# Side-chain swaps in a minibinder against a Lactococcus prophage protein

The target was a prophage protein from Lactococcus: MGRQELLEYLLREIEKCGFEIFAVDILPIPAAVNVDKKLMIYNFKEASPFEIAHELIHILNKDNHRGEYFDAINPQEVRANHEALLLLWEIFEANGGTYEYFNVFVDTTDAPFELAYSIISKEYSEMHDYIVDYISYFNVLESVNIYTRIAS

The starting minibinder was: MMYSLEDLMAKVERILRENGDEFPSIRAAANIVAYALAYDREGAARVVRRALAAAGFSEESREKYGEQLLAVVLQVREEVRRERQ

In silico complex, binder last:
């Protein structure tokens, strides 16, 4: 699924939640949502799938709008980033994506690389360990690199 | 429901005309109105004033246009609500 296709899918999911969505081209932020009023705006020139997914998570969690700043990291924003990555990864896998294509995932979603790596690699740590053990066994027998595709 | 920028510009232009108001750029007005839709009345008023300041309007013009655009925001919100039903 390409970037534009993914954007449109995410916007449709927001619309299914009962939201009115406005596309604009001059906005100081990529997107904003008001969950109580069921309104969303996004910059159709600038917003990335990661940024739209972030807003969809606020919608799904029914996060309230906050007016004032605390001196600590905002937990709702941290959770929204985490859950947005997991949501996007699930969509990626549903479309045939695997961890082998992690760079394609990051490029398509415009997700922050280090955050995406830290979260997604944990989901694959058991599979990664298995693959490393399997390749180590085959390196004794056949000499195979787990990061190299077999030439056709 | 999804509203294009052109859809919003048409609404904004019509409402300004109905109110007997003029604004220098309907595209700029539409972008400001869209941003303000996400806020309550007080927040919307604040957002409109900030956007007009960023666009370089004088203090006197910001007061006048701020009131005009806030009225547009409230009317657009009501129309969108009706169209949803």
């Amino acid at each position: 699924m390409g970037r534009q296709e993914l954007l449109e899918y995410l916007l449709r999911e927001i619309e299914k939640c009962g939201f009115e969505i406005f596309a604009v081209d001059i906005l100081p932020i990529p997107a904003a949502v008001n969950v109580d009023k069921k309104l969303m705006i996004y910059n159709f020139k600038e917003a990335s799938p990661f940024e739209i997914a972030h807003e969809l998570i606020h919608i799904l969690n029914k996060d309230n709008h906050r007016g004032e700043y605390f001196d600590a990291i905002n937990p709702q924003e941290v959770r929204a980033n985490h859950e947005a990555l997991l949501l996007l990864w699930e969509i990626f896998e549903a479309n045939g994506g695997t961890y082998e294509y992690f760079n394609v995932f990051v490029d398509t979603t415009d997700a922050p690389f280090e955050l995406a790596y830290s979260i997604i690699s944990k989901e694959y740590s058991e599979m990664h360990d298995y693959i490393v053990d399997y390749i180590s066994y085959f390196n004794v027998l056949e000499s195979v690199n787990i990061y190299t595709r077999i030439a056709s | 429901m999804m509203y294009s920028l052109e859809d919003l510009m048409a609404k904004v232009e019509r409402i300004l005309r109905e109110n007997g108001d003029e604004f220098p750029s309907i595209r700029a007005a539409a972008n400001i109105v869209a941003y303000a839709l996400a806020y309550d009345r007080e927040g919307a008023a604040r957002v409109v004033r900030r956007a007009l300041a960023a666009a370089g309007f004088s203090e006197e013009s910001r007061e006048k246009y701020g009131e005009q655009l806030l009225a547009v925001v409230l009317q657009v919100r009501e129309e969108v609500r009706r169209e949803r039903q």

All structures and binding effects described here were predicted by computation, and none was measured.

1. The first variant paired R49D with R84N and was superior to the start by the score. Binder position 49, in helix 3, had no stable target contact before or after. In helix 4, R84 had formed a salt bridge with target E20 and a hydrogen bond to the backbone of target G18. The shorter, neutral asparagine lost both, but hydrogen-bonded to E20 and still packed against it. These contacts did not explain the gain, and neither swap was tested alone. Both entered the parent sequence, the best design so far and the basis for further swaps.

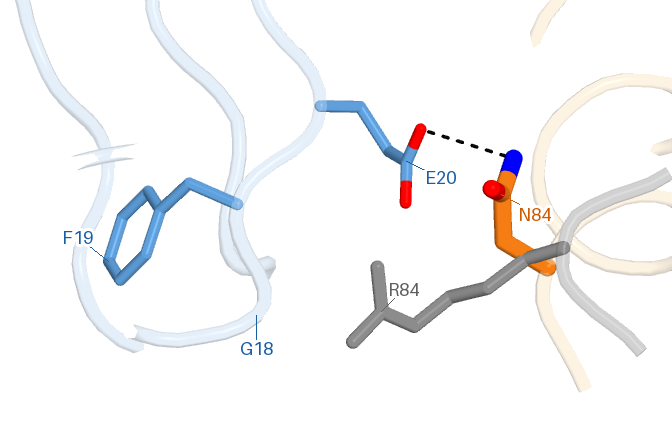
R84N beside target G18, F19 and E20, with the old side chain in gray, the new one in orange and target residues in blue. Throughout, dashed lines are the polar contacts of just the one model drawn; the text follows the consensus of the predictions, so the two can differ.

2. A51E, in binder helix 3, left predicted binding about the same. The alanine had made no lasting contact, and the longer glutamate only grazed target L27, suggesting a position at the margin of the interface. The swap was not kept.

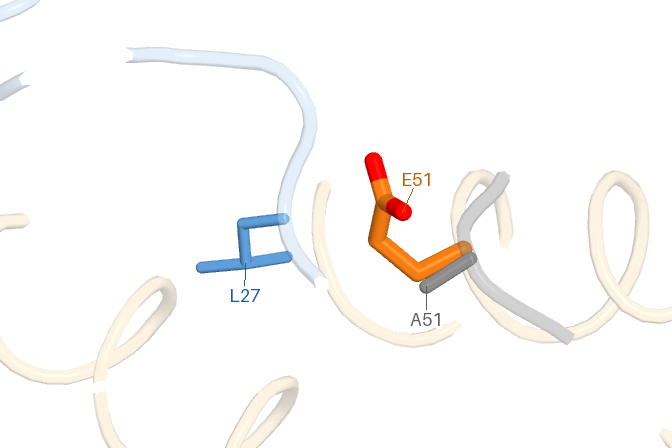
A51E near target L27.

3. A38L, in binder helix 2, was predicted to improve binding greatly. Alanine had offered only a backbone hydrogen bond to target N34. Leucine preserved that bond and added packing against target A32, N34, L39 and I41. Its branched, nonpolar side chain probably covered a largely hydrophobic patch that a methyl group could not reach. This variant became the parent sequence.

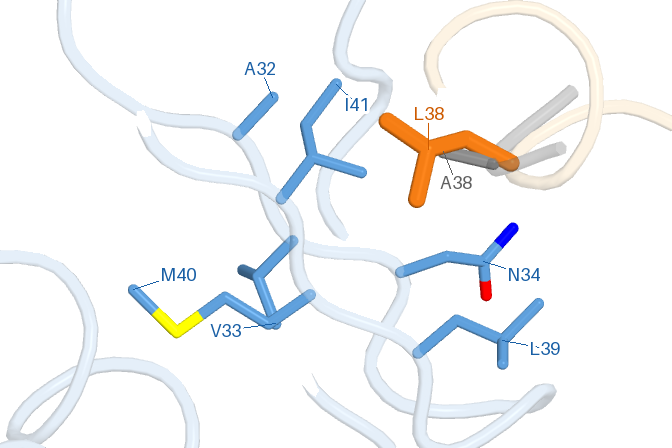
A38L among target A32, N34, L39 and I41.

4. Combining N31V with N84Y gave a variant far inferior by the score. N31, in binder helix 2, had hydrogen-bonded to the side chain of target D25 and the backbone of D25 and I26. Valine, with no polar side-chain atoms, kept only the packing on I26. Y84 exchanged the hydrogen bond to target E20 for one to the G18 backbone. Either swap could have been responsible, and both were dropped.

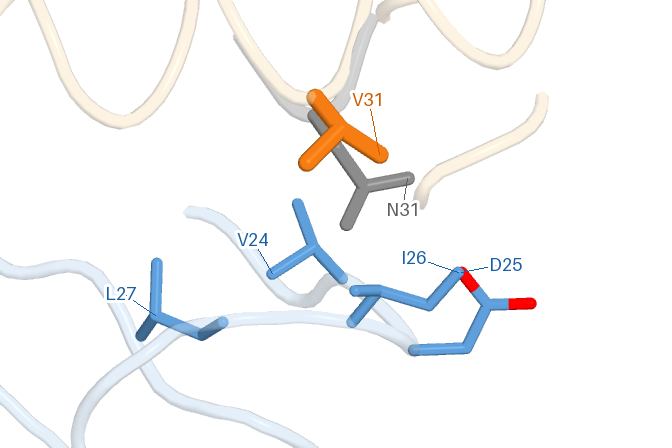
N31V beside target V24, D25, I26 and L27.

5. Y35W and L38Q, both in binder helix 2, were together predicted to impair binding severely. The larger ring at 35 stayed on target L27 but traded I41 for P28. Glutamine at 38 lost all of leucine's packing, and the binder shifted on the target. A polar amide plausibly suited the hydrophobic patch poorly, though the tryptophan may also have contributed.

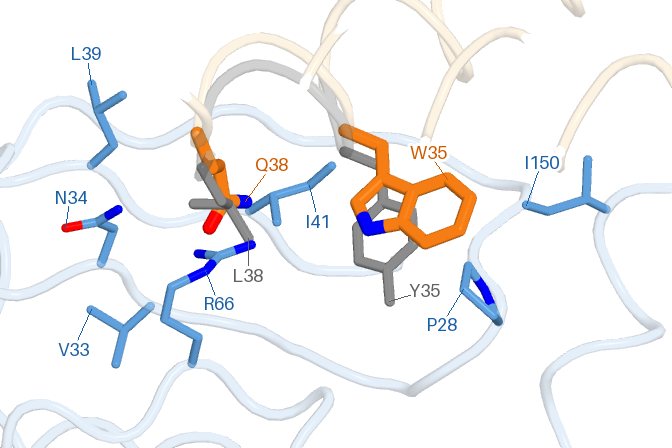
L38Q and Y35W with target residues including P28, N34, L39 and I41.

6. By the score, M1R was far inferior to the parent sequence. M1 had begun the binder's short strand, pairing backbone to backbone with target F19 and I21 and making further backbone hydrogen bonds to E15 and E20. Arginine held none of these, the binder moved, and its N84 lost the hydrogen bond to target E20. Since arginine has the same backbone groups, the side chain presumably acted indirectly.

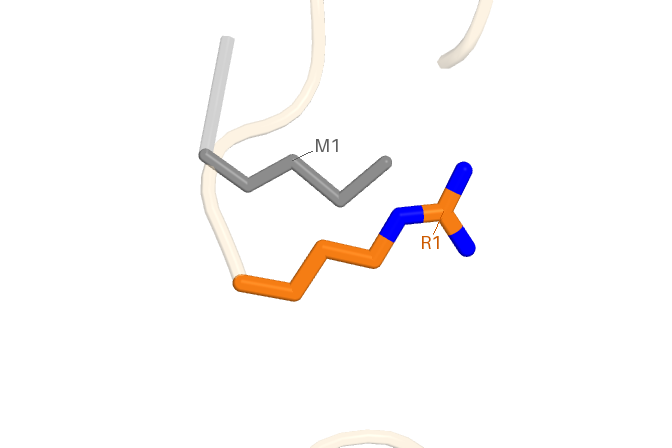
M1R, with the old binder laid onto the new pose and no target residue near enough to draw.

7. M2R with A29L made no appreciable difference to predicted binding. In the binder's strand, R2 retained methionine's packing on target E15 and I21, reached L11, and formed salt bridges with E8 and E15. Meanwhile, binder M1 lost its hydrogen bonds to target E15 and E20, and binder L5 came away from target V24, which may have offset the gains. Position 29, in helix 2, stayed out of steady contact. The parent sequence was retained.

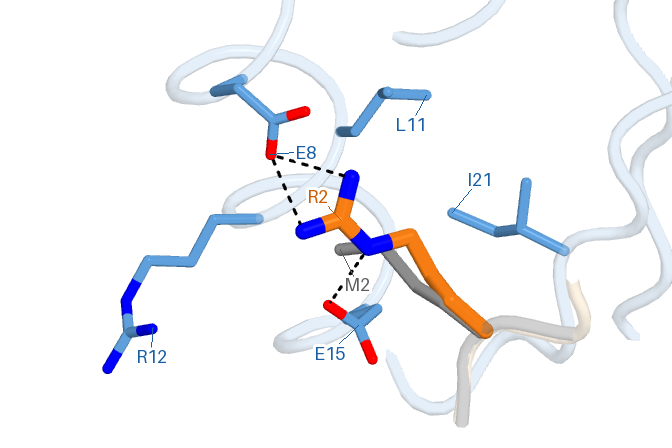
M2R near target E8, L11, E15 and I21.

8. The variant carrying M2F and V80Y was inferior by the score. F2 lay against target L11 and I21 instead of E15 and I21, while Y80, in helix 4, kept target F22 but lost E20. Binder L5 also lost its backbone pairing with target A23. One or both bulky rings may have disturbed the fit along the target's strand.

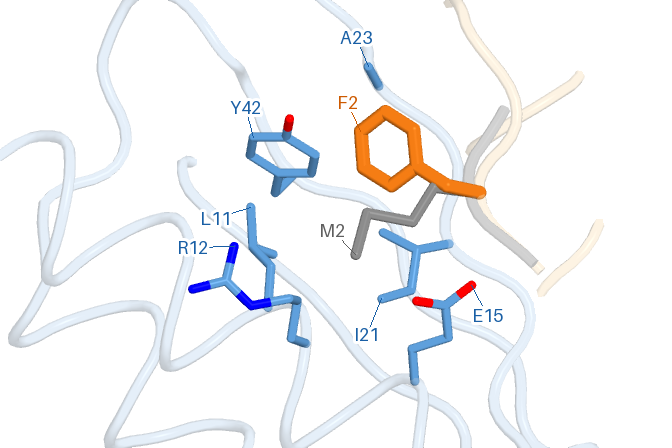
M2F with target residues including L11, E15 and I21.

9. S4T together with L37P was predicted to impair binding greatly. Binder S4, in a loop, had only brushed target A23, whereas L37, in helix 2, had rested against target F22. The variant could not be placed reliably, so its contacts were unknown. Proline lacks the backbone NH that helices use for hydrogen bonding, making it the likelier cause, although it was not tested alone.

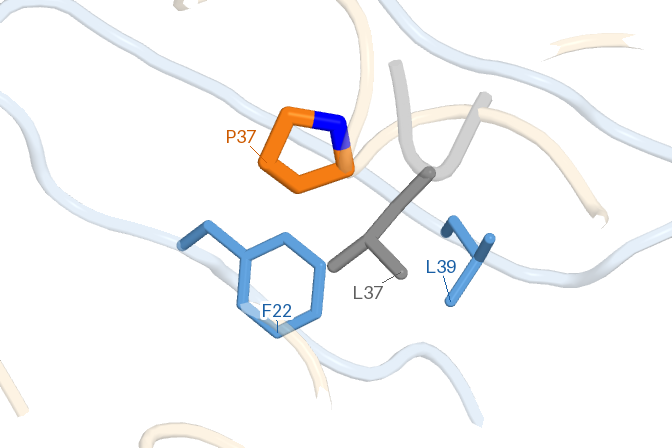
L37P beside target F22 and L39.

10. M1N proved far inferior by the score. No trustworthy arrangement of the complex emerged to compare with the backbone bonds of binder M1. With both arginine and asparagine faring badly, the start of the strand seemed to prefer nonpolar methionine, for reasons the contacts did not reveal.

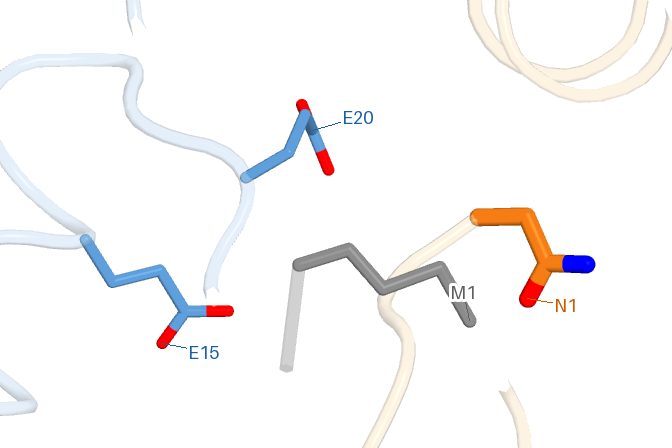
M1N near target E15 and E20, with the variant laid onto the earlier design's pose.

11. Swapping in Y3I and L38F was predicted to impair binding sharply. In the binder's strand, I3 preserved tyrosine's backbone pairing with target I21 and A23 and its packing on F22. F38 kept all of leucine's partners and added target V33 and M40, but binder M1 lost its bond to target E20 and binder L5 left target V24. The ring may have been too large, or isoleucine a poor substitute for tyrosine. Touching more residues did not ensure a better design.

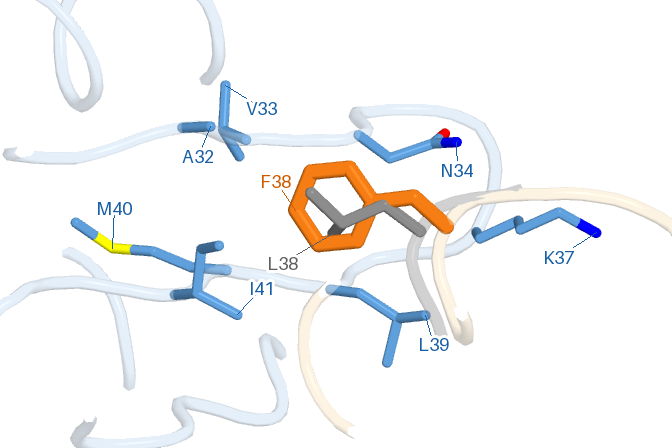
L38F among target A32, V33, N34, L39, M40 and I41.

12. A51E, now made in the parent sequence containing L38, was again about level by the score. Neither side chain held a stable target contact this time, consistent with a peripheral position. Alanine stayed.

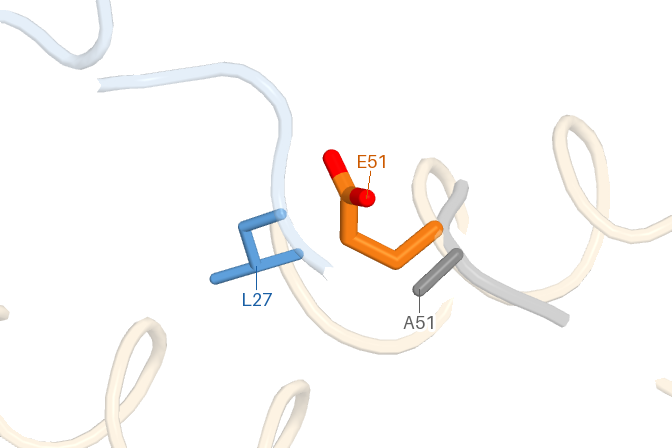
A51E and target L27.

13. Y35N plus R50P was far inferior by the score. Binder Y35 had lain against target L27 and I41, while R50, in helix 3, had no persistent contact. The variant yielded no dependable model of the complex. Losing the aromatic surface could have weakened the predicted interface, and proline could have damaged the binder's fold without touching the target.

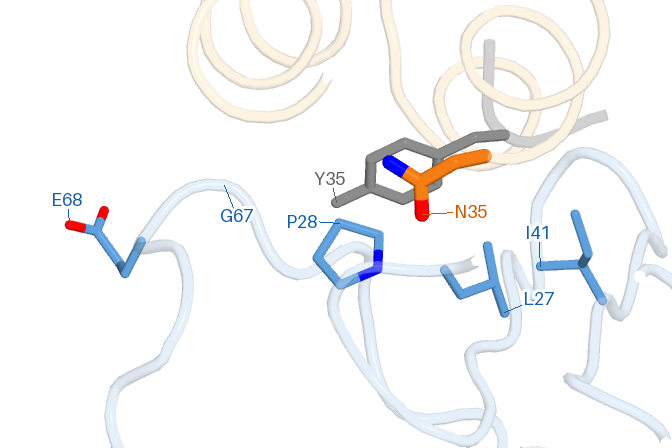
Y35N with target residues including L27, P28 and I41.

14. The pair N31I and Y39E was predicted to impair binding heavily. I31 still packed against target V24 and I26 but lost all of asparagine's hydrogen bonds. In the loop after helix 2, binder Y39 had skimmed target K37 and G67, and glutamate skimmed only K37, forming no salt bridge. Leaving the target loop's polar groups without partners was one possible cost, but the swaps were not separated.

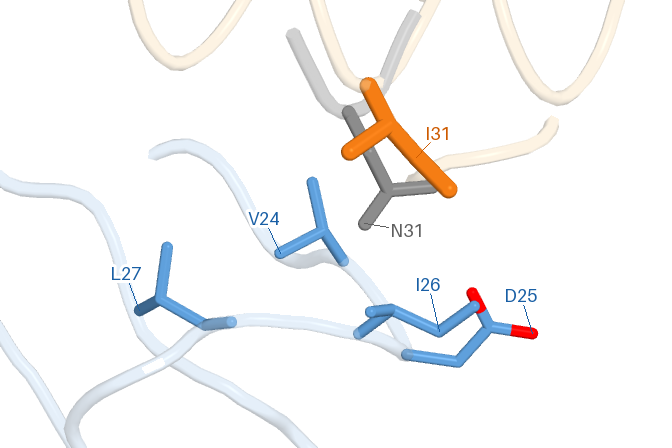
N31I beside target V24, D25, I26 and L27.

15. N31H with Y39S was also far inferior by the score. Histidine reproduced asparagine's packing and hydrogen bonds, and binder S39 replaced tyrosine's glancing contacts with a backbone bond to target A151. Binder L5 lost its packing on target D25. These changes did not readily explain so large a drop; histidine's bulk or the removal of Y39 might have mattered.

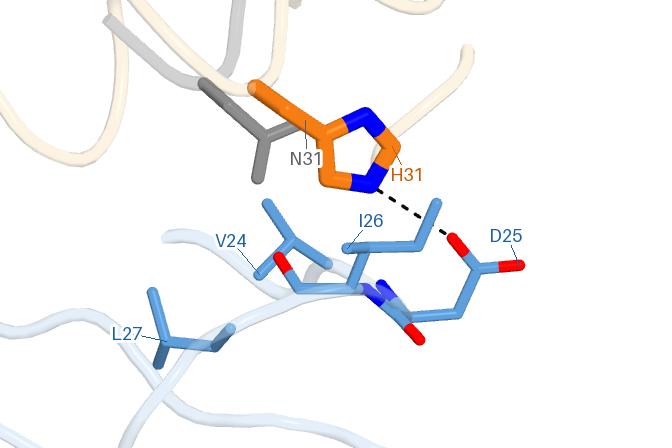
N31H near target V24, D25, I26 and L27.

16. N31S alone left predicted binding essentially unchanged. Serine kept the packing on target V24 and I26 and the hydrogen bond to the I26 backbone, but lost the bonds to D25. Those therefore appeared dispensable, at least when a small polar side chain still reached I26. The parent sequence kept N31.

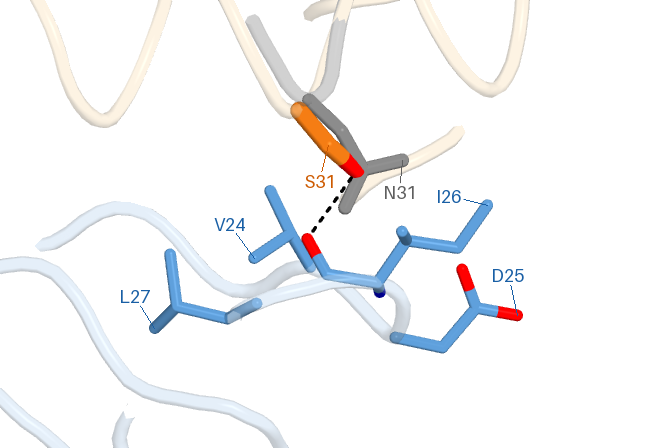
N31S alongside target V24, D25, I26 and L27.

17. L38K with R50K was predicted to impair binding greatly. K38 still touched target A32 and N34 but lost L39 and I41, and binder L8 came off target F22. Position 50 had no steady contact in either form, so placing a charge on the hydrophobic patch was the more plausible cause, though no variant isolated it.

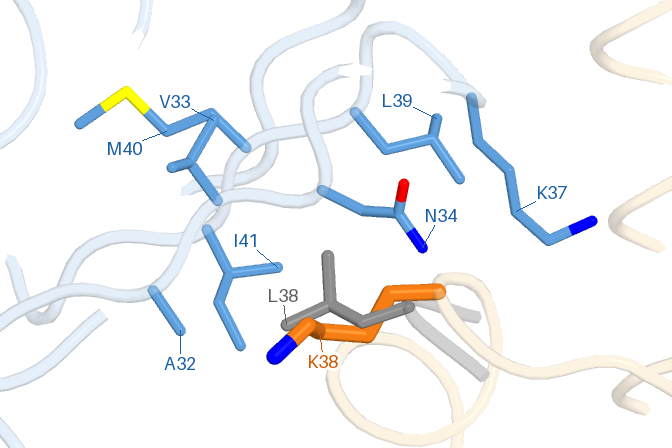
L38K among target A32, N34, L39 and I41.

The best design was variant 3, which carried A38L, R49D and R84N and was far superior to the start by the score: MMYSLEDLMAKVERILRENGDEFPSIRAAANIVAYALLYDREGAARVVDRALAAAGFSEESREKYGEQLLAVVLQVREEVRRENQ

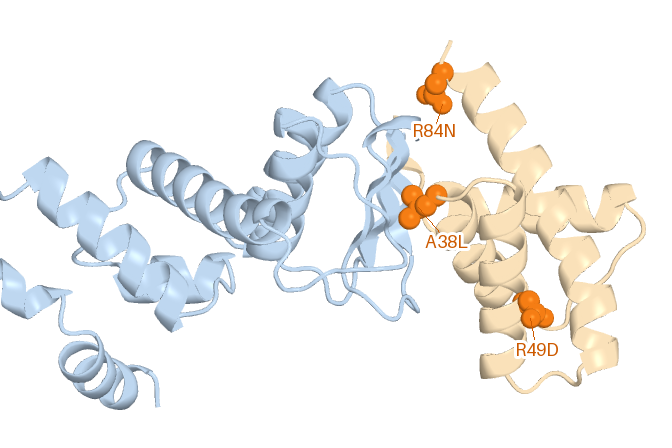
The final complex, with the target in pale blue, the binder in pale orange and side chains that differ from the start as orange spheres.

The predictions favored a binder whose M1, Y3 and L5 paired their backbones with target F19, I21 and A23, while the side chains of binder Y3, L8, L37 and V80 gathered around target F22. The clearest gain came from leucine at binder position 38, a medium-sized nonpolar residue against target A32, L39 and I41. The favored design also kept aromatic Y35 against target L27 and I41, and polar N84 beside target E20. At binder position 31, a small hydrogen-bonding residue, asparagine or serine, suited the target loop at I26.

The predictions disfavored arginine or asparagine in place of binder M1. With less certainty, because the swaps came in pairs, they also argued against polar, charged or aromatic residues at 38, nonpolar or bulky ones at 31, added rings at 2 and 80, replacement of Y35 or Y39, and proline within the binder's helices.